A lone phenylalanine among the residues of the binding site, set on a strand with helices nearby, was its most distinctive feature. The target was a bacterial DUF4258 domain-containing protein, and the binder was a nanobody. Every structure and every outcome described here came from computational prediction, and none was measured.

Target sequence: MDILTIRKKIAAGNFNIVDHALTEAFKDGISVNDIIYCINNGKIIETYPSRKRCLIFSMLNLDIPLHVAVDYSSEEIDIMTAYIPDSRSWIKFQIRKRGKK

Starting nanobody: QVQLVESGGGLVQPGGSLRLSCAASGFTFDNSYMNWVRQPPGKGLEWVSGISGNGDLITYADSVEGRFTIIRDNDKKMVYLQMTSLKTEDTAVYYCAKDYYVFKVRGQEYYISDSEGQGTQVTVSS

Backbone model:
């Protein structure tokens, strides 16, 4: 699954935000607009083909990184989680640190 | 400060063609996802088409794909909707919208939108 196909589904309204993803994003001050921005301006940094999932990264502004986890197992994509990545677990918010794959 | 002004609506026979225009001002047009949405009589808003800021991503609702074409002109700050093979089901008020997205939560549809124009009426009737 490439990023352009995911963006096409977003633009066409073929996406769901699962309840807990929306709830947890709200607790972190992350809006639906922020999630959409991340997909439209970011890049895929990890892919999990056997689960049909990927992780998208973007900077929301100069200081706020965002990760959005996408499930593409069905015709509509599911936004499974959105979170601010911890610098203790990620190099430049993009490369998972050793021992965590 | 965002202004979107639609024009070009009218009465047309089934099978006919019509071109809608949207004049935009008050924002950085080249970076904005632009949309056409419509409201049929007595119904809610229905997304029709969208186009990315540089035009590299173009999407259509299934009901209009192959018949409608969205076009943007970043120099003139204009979005167009070229409609062909019009059907009575296409009768609606058509709105130009900035950054309009539809999503679902628990099977219910929601939308977010930054700005919408006042709309232009399209009537397809024999």
């Amino acid at each position: 699954m490439d990023i352009l196909t995911i963006r096409k589904k977003i633009a066409a309204g073929n996406f769901n935000i699962v309840d807990h993803a929306l709830t947890e994003a709200f607790k972190d001050g992350i809006s639906v607009n922020d999630i959409i921005y991340c997909i439209n301006n970011g890049k895929i940094i990890e892919t999990y083909p056997s689960r049909k999932r990927c992780l998208i990264f973007s900077m929301l502004n100069l200081d706020i990184p965002l990760h959005v986890a996408v499930d593409y197992s069905s015709e509509e994509i599911d936004i499974m989680t959105a979170y601010i990545p911890d610098s203790r677990s990620w190099i430049k918010f993009q490369i998972r640190k050793r021992g965590k794959k | 400060q965002v202004q979107l002004v639609e024009s070009g609506g009218g009465l047309v026979q089934p099978g006919g063609s019509l071109r809608l225009s949207c004049a935009a001002s008050g924002f950085t047009f080249d970076n904005s996802y632009m949309n056409w949405v419509r409201q049929p009589p007595g119904k809610g808003l229905e997304w029709v088409s969208g186009i990315s800021g540089n035009g590299d991503l173009i999407t259509y609702a299934d009901s209009v794909e192959g018949r409608f074409t969205i076009i943007r002109d970043n120099d003139k700050k204009m979005v167009y909707l070229q409609m062909t093979s019009l059907k009575t089901e296409d009768t609606a008020v058509y709105y130009c919208a900035k950054d309009y997205y539809v999503f679902k939560v628990r099977g219910q549809e929601y939308y977010i939108s930054d700005s919408e124009g006042q709309g232009t009426q399209v009537t397809v009737s024999s």

Residues are numbered sequentially along each chain, without an antibody scheme. In the starting model, the binder's Y33, W47 and L57 met the target helix bearing R7, K8, A11 and A12. Its long third hypervariable loop, CDR3, ran along the target strand from F15 to I17 and reached another helix around V32 and I36. This design served as the first lead.

Trial 1 changed the binder from L to Y at position 57 and from V to K at position 105. The leucine had rested against target R7 and K8, while the valine only grazed I17, D19 and L22. The pair was predicted to be severely damaging, and no reliable binding pose emerged. Either the ring's bulk or the added charge could have been responsible.

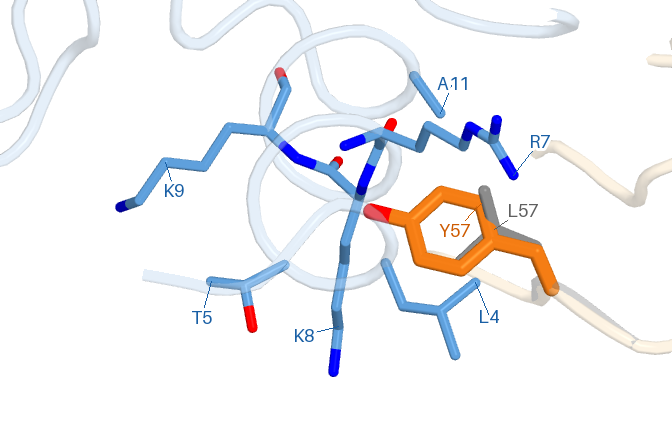
L to Y at position 57, overlaid on the earlier pose, with the old side chain gray, the new one orange and target residues including L4, R7 and K8 blue. Each close-up shows one of several predicted models, with close polar atoms joined by dashes; the text goes by what most predictions agree on, which may be fewer bonds.

Trial 2 combined L to W at position 57, beside target R7 and K8, with I to W at position 112, where isoleucine lay against target V32, N33 and I36. The predicted effect was highly damaging. The binder could not be placed with confidence, perhaps because one or both tryptophans were too large for these helical surfaces.

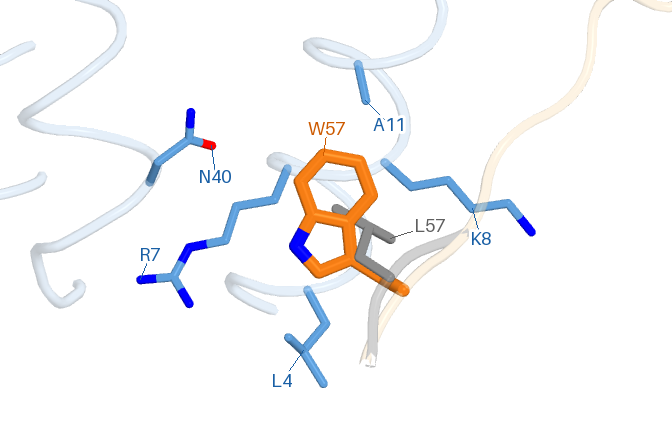
L to W at position 57, overlaid on the earlier pose near target L4, R7, K8 and A11.

Trial 3 made a single mutation, Y to N at position 33. The tyrosine had pressed against target A11 and hydrogen-bonded to its backbone. This was predicted to be advantageous, and the variant became the current lead. The asparagine merely brushed target N40, so the contacts did not explain the gain, although removing a large ring may have eased crowding.

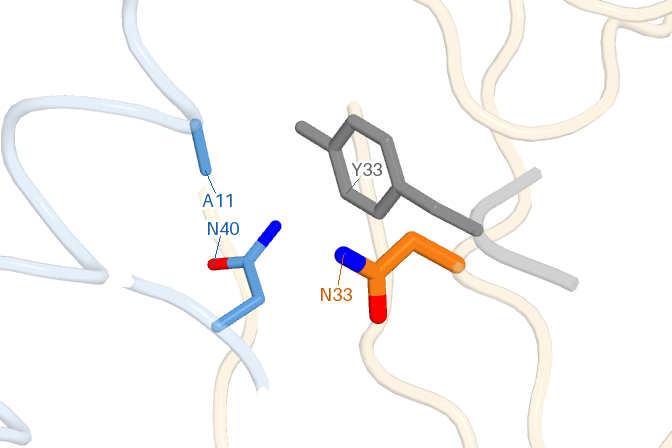
Y to N at position 33, with target A11 and N40.

In trial 4, T to N at position 59 replaced a threonine that leaned on target K8. It was predicted to be strongly damaging. The asparagine traded that packing for a hydrogen bond to the K8 backbone, and binder I112 lost touch with target I36. A polar group must shed water to bond at an interface, and here the exchange probably did not repay the lost packing.

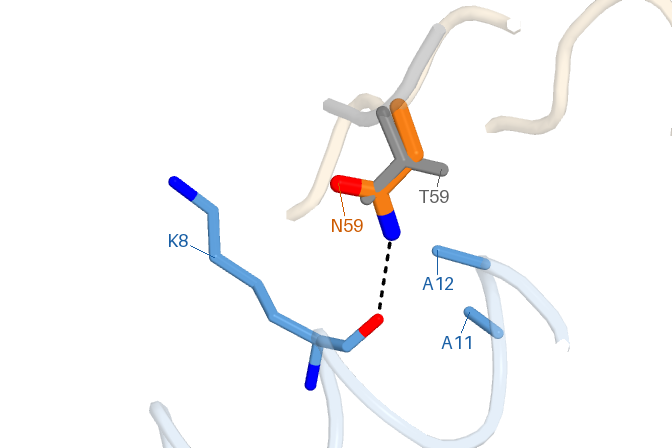
T to N at position 59, with target K8, A11 and A12.

Trial 5 paired F to Y at position 103 with K to R at position 104. The phenylalanine had nestled among target F15, I17 and V32. The lysine had made backbone hydrogen bonds with target F15 and I17, touched N16 and formed a salt bridge with E76. Together the mutations were predicted to be damaging. Those contacts survived, and the arginine added a hydrogen bond to the backbone of target G13, but binder I112 came away from target V32 and I36. That loss may have outweighed the new bond, though neither mutation could be blamed alone.

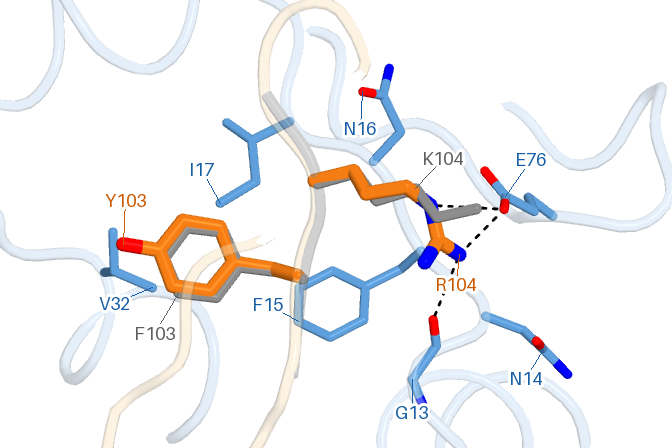
F to Y at position 103 and K to R at position 104, with target G13, F15, I17, V32 and E76.

Trial 6 introduced F to A at position 103, facing target F15, I17 and V32, and R to Y at position 106, where arginine formed a salt bridge with target D19. The result was predicted to be severely damaging, with no dependable pose. Losing the hydrophobic ring, the charge pair or both could account for it.

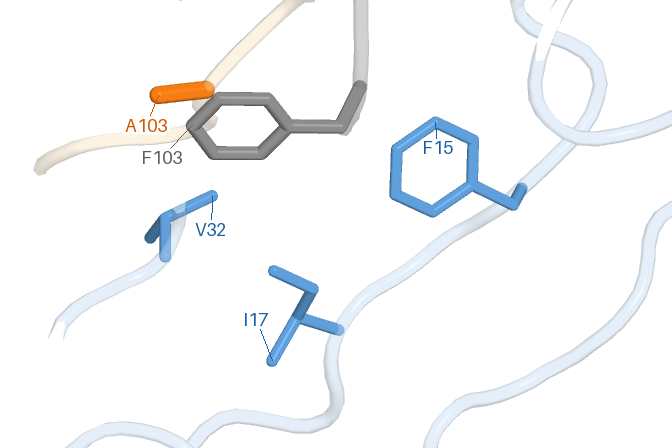
F to A at position 103, overlaid on the earlier pose beside target F15, I17 and V32.

Trial 7 joined Y to A at position 101 with R to W at position 106. The tyrosine had covered target I10, A11 and I36 and hydrogen-bonded to N40, while the arginine paired with D19. This combination was predicted to be very damaging, and the binder's placement became uncertain. Alanine probably left a gap, and tryptophan offered the aspartate no countercharge, but the two effects were not separated.

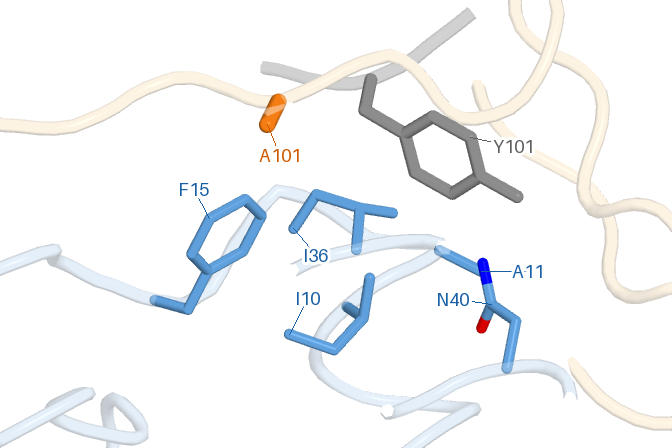
Y to A at position 101, with target I10, A11, I36 and N40.

Trial 8 tested L to P at position 57 and V to T at position 105. In the current lead, the leucine touched target R7 and K8, and the valine sat against L22. The mutations were predicted to be badly damaging and left no trustworthy model of the complex. Proline may have distorted the backbone, or threonine's hydroxyl may have suited the nonpolar L22 poorly.

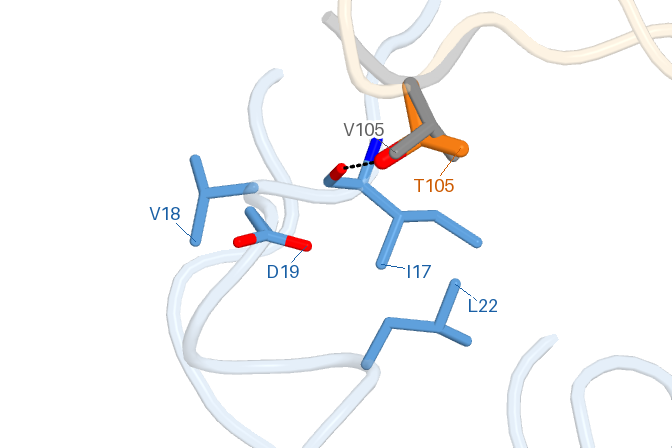
V to T at position 105, with target I17, D19 and L22.

Trial 9 brought D to G at position 56, which had no consistent target contact, and F to P at position 103, whose ring met target F15, I17 and V32. A strongly damaging effect was predicted, without a settled pose. Proline was the likelier cause, since it both removed the ring and constrained the backbone beside the strand pairing, but glycine could have contributed.

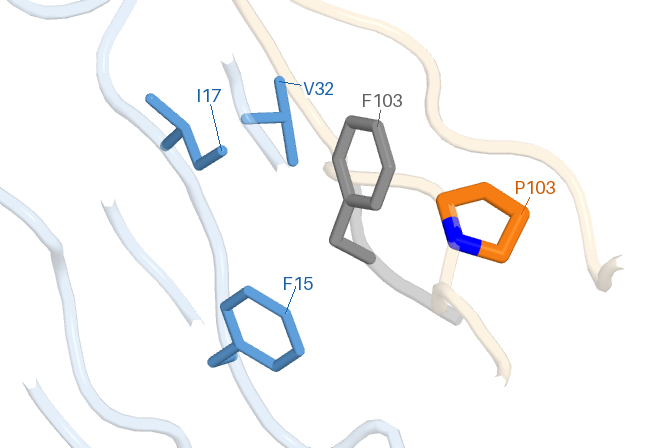
F to P at position 103, overlaid on the earlier pose near target F15, I17 and V32.

Trial 10 altered the same contact with one mutation, F to T at position 103. It was predicted to be severely damaging, and no credible binding arrangement remained. Here the loss could be assigned to position 103 itself. A small, partly polar side chain presumably could not cover the hydrophobic patch as an aromatic ring did.

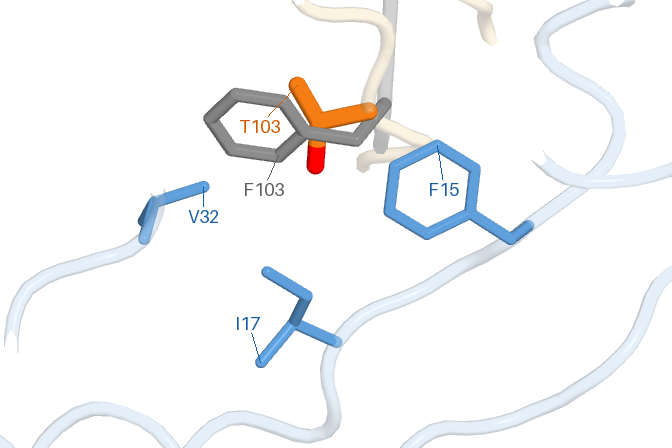
F to T at position 103, overlaid on the earlier pose with target F15, I17 and V32.

Trial 11 combined D to S at position 30 with V to Q at position 102. The aspartate had no lasting contact with the target, and the valine only skimmed its I10, G13 and F15. The pair was predicted to be advantageous, and both joined N33 in the current lead. Serine likewise made no steady contact, and glutamine lightly touched target G13 and F15. Binder Y101 lost its contact with target A11, as did binder I112 with target I36. These contacts did not account for the benefit, and neither mutation was tested alone.

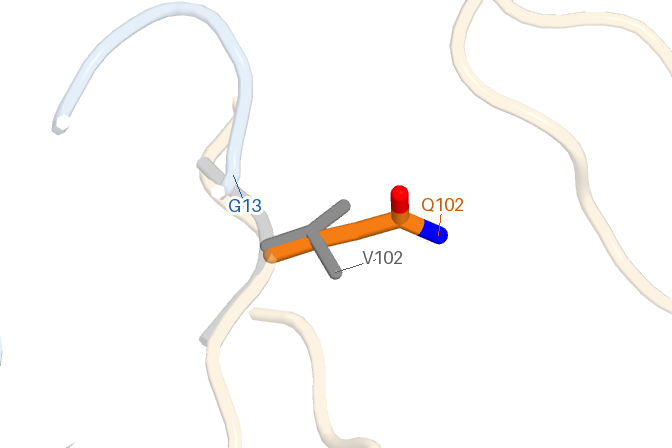
V to Q at position 102, with target G13.

In trial 12, V to R at position 105 and R to Y at position 106 replaced the partners of target L22 and D19, respectively. The outcome was predicted to be highly damaging, with the pose unresolved. An arginine one position earlier apparently could not stand in for the original, and it may also have put charge against a hydrophobic residue.

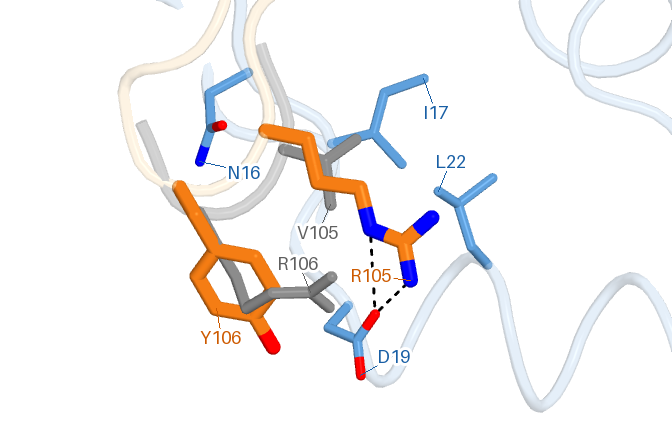
V to R at position 105 and R to Y at position 106, with target I17, D19 and L22.

Trial 13 made the mutations L to I at position 57 and T to V at position 59. The leucine had contacted target R7 and K8, and the threonine only K8. They were predicted to be advantageous, and both were carried into the current lead. Isoleucine kept the old contacts and added target L4, while valine reached K8, A11 and A12. Valine resembles threonine with a methyl in place of the hydroxyl. Together the new residues probably matched the helix's nonpolar surface better, including the hydrocarbon stems of R7 and K8.

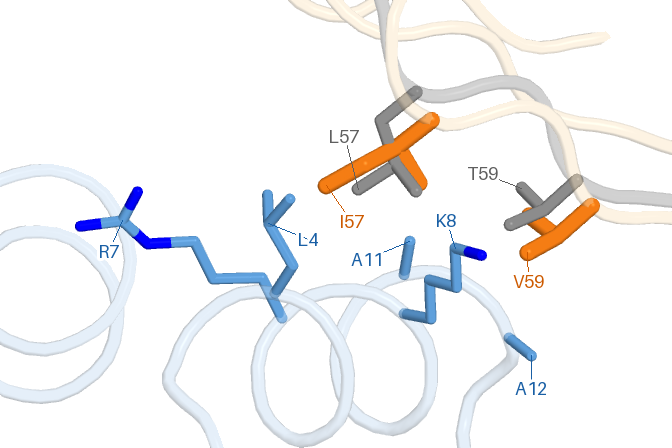
L to I at position 57 and T to V at position 59, with target L4, R7, K8, A11 and A12.

Trial 14, V to I at position 59, added one carbon to the side chain lying on target K8, A11 and A12. This was predicted to be strongly damaging. Isoleucine held on to the alanines but lost K8, while binder Y101 regained target A11. The space may have been too tight for a longer branch, though these modest shifts did not fully explain so large a penalty.

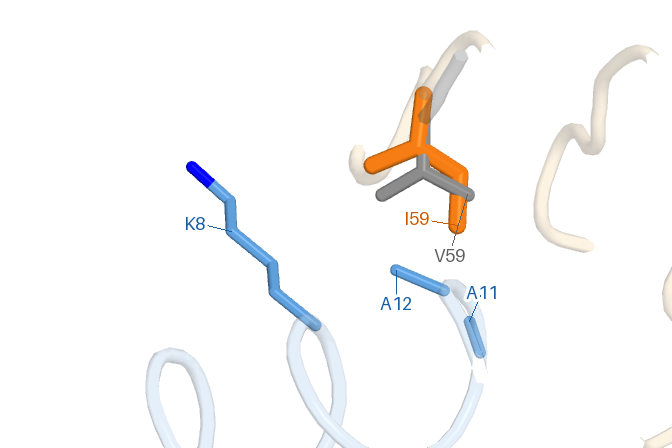
V to I at position 59, with target K8, A11 and A12.

Trial 15 tested F to Y at position 103 by itself, against target F15, I17 and V32. It was predicted to be tolerated, with essentially no change, and the current lead kept phenylalanine. Tyrosine made the same contacts, and binder Y101 again touched target A11. The shared ring seemed to be what mattered. This cast suspicion on the arginine in trial 5, although the surrounding sequence had changed since then.

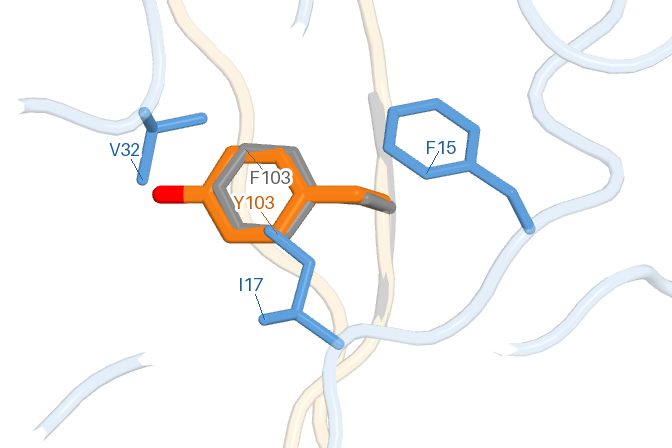
F to Y at position 103, with target F15, I17 and V32.

Trial 16 changed I to Q at position 57, where isoleucine spanned target L4, R7 and K8. The mutation was predicted to be severely damaging. Glutamine gave up that packing for a hydrogen bond to the L4 backbone, while binder Y101 and K104 picked up target A11 and N16, respectively. As at position 59, an amide's hydrogen bond appeared to be a poor substitute for close nonpolar contact.

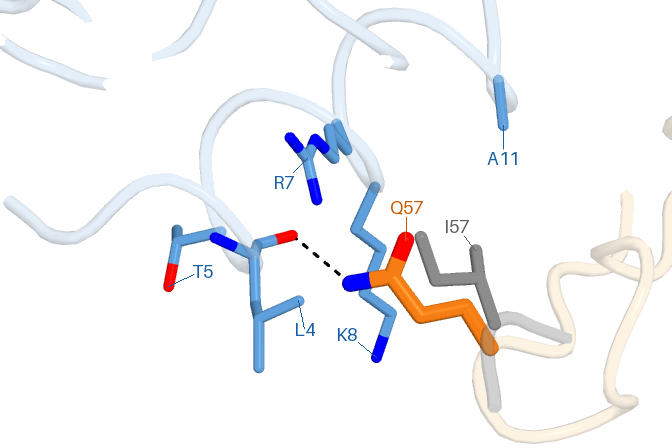
I to Q at position 57, with target L4, R7 and K8.

The best design overall came from trial 13 and was predicted to be far better than the start. It carried N33, S30, Q102, I57 and V59, and its interface was modelled with confidence.

Final nanobody: QVQLVESGGGLVQPGGSLRLSCAASGFTFSNSNMNWVRQPPGKGLEWVSGISGNGDIIVYADSVEGRFTIIRDNDKKMVYLQMTSLKTEDTAVYYCAKDYYQFKVRGQEYYISDSEGQGTQVTVSS

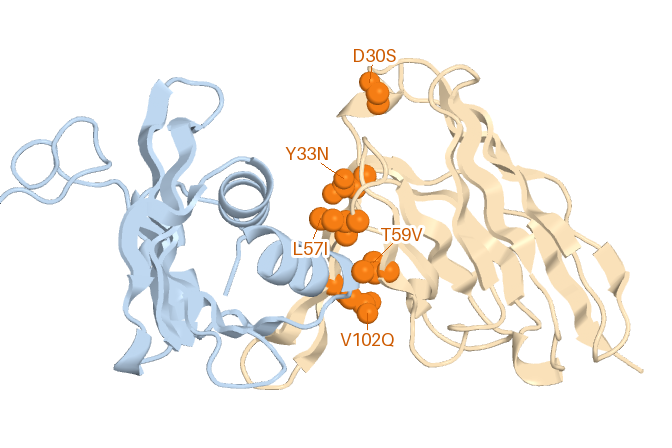
The whole final complex, with the target pale blue, the binder pale orange and the side chains that differ from the start as orange spheres.

For this target, the predictions favored an aromatic ring, F or Y, at binder position 103 against target F15, I17 and V32. Beside it, binder K104 paired its backbone with the target strand and its charge with E76. The favored design also kept Y101 against target I10, I36 and N40, V105 against L22, R106 against D19, and I112 against V32 and N33. Those residues and K104 were only mutated in pairs, so their individual importance remained less certain.

Along the target's first helix, where binder W47 met A12, the predictions favored compact, branched hydrophobic side chains, I at binder position 57 and V at 59, and they preferred N to Y at 33. They argued against removing the ring at 103, placing amides at 57 or 59, and enlarging the valine at 59. On this helix, a close nonpolar fit appeared to be worth more than an added hydrogen bond.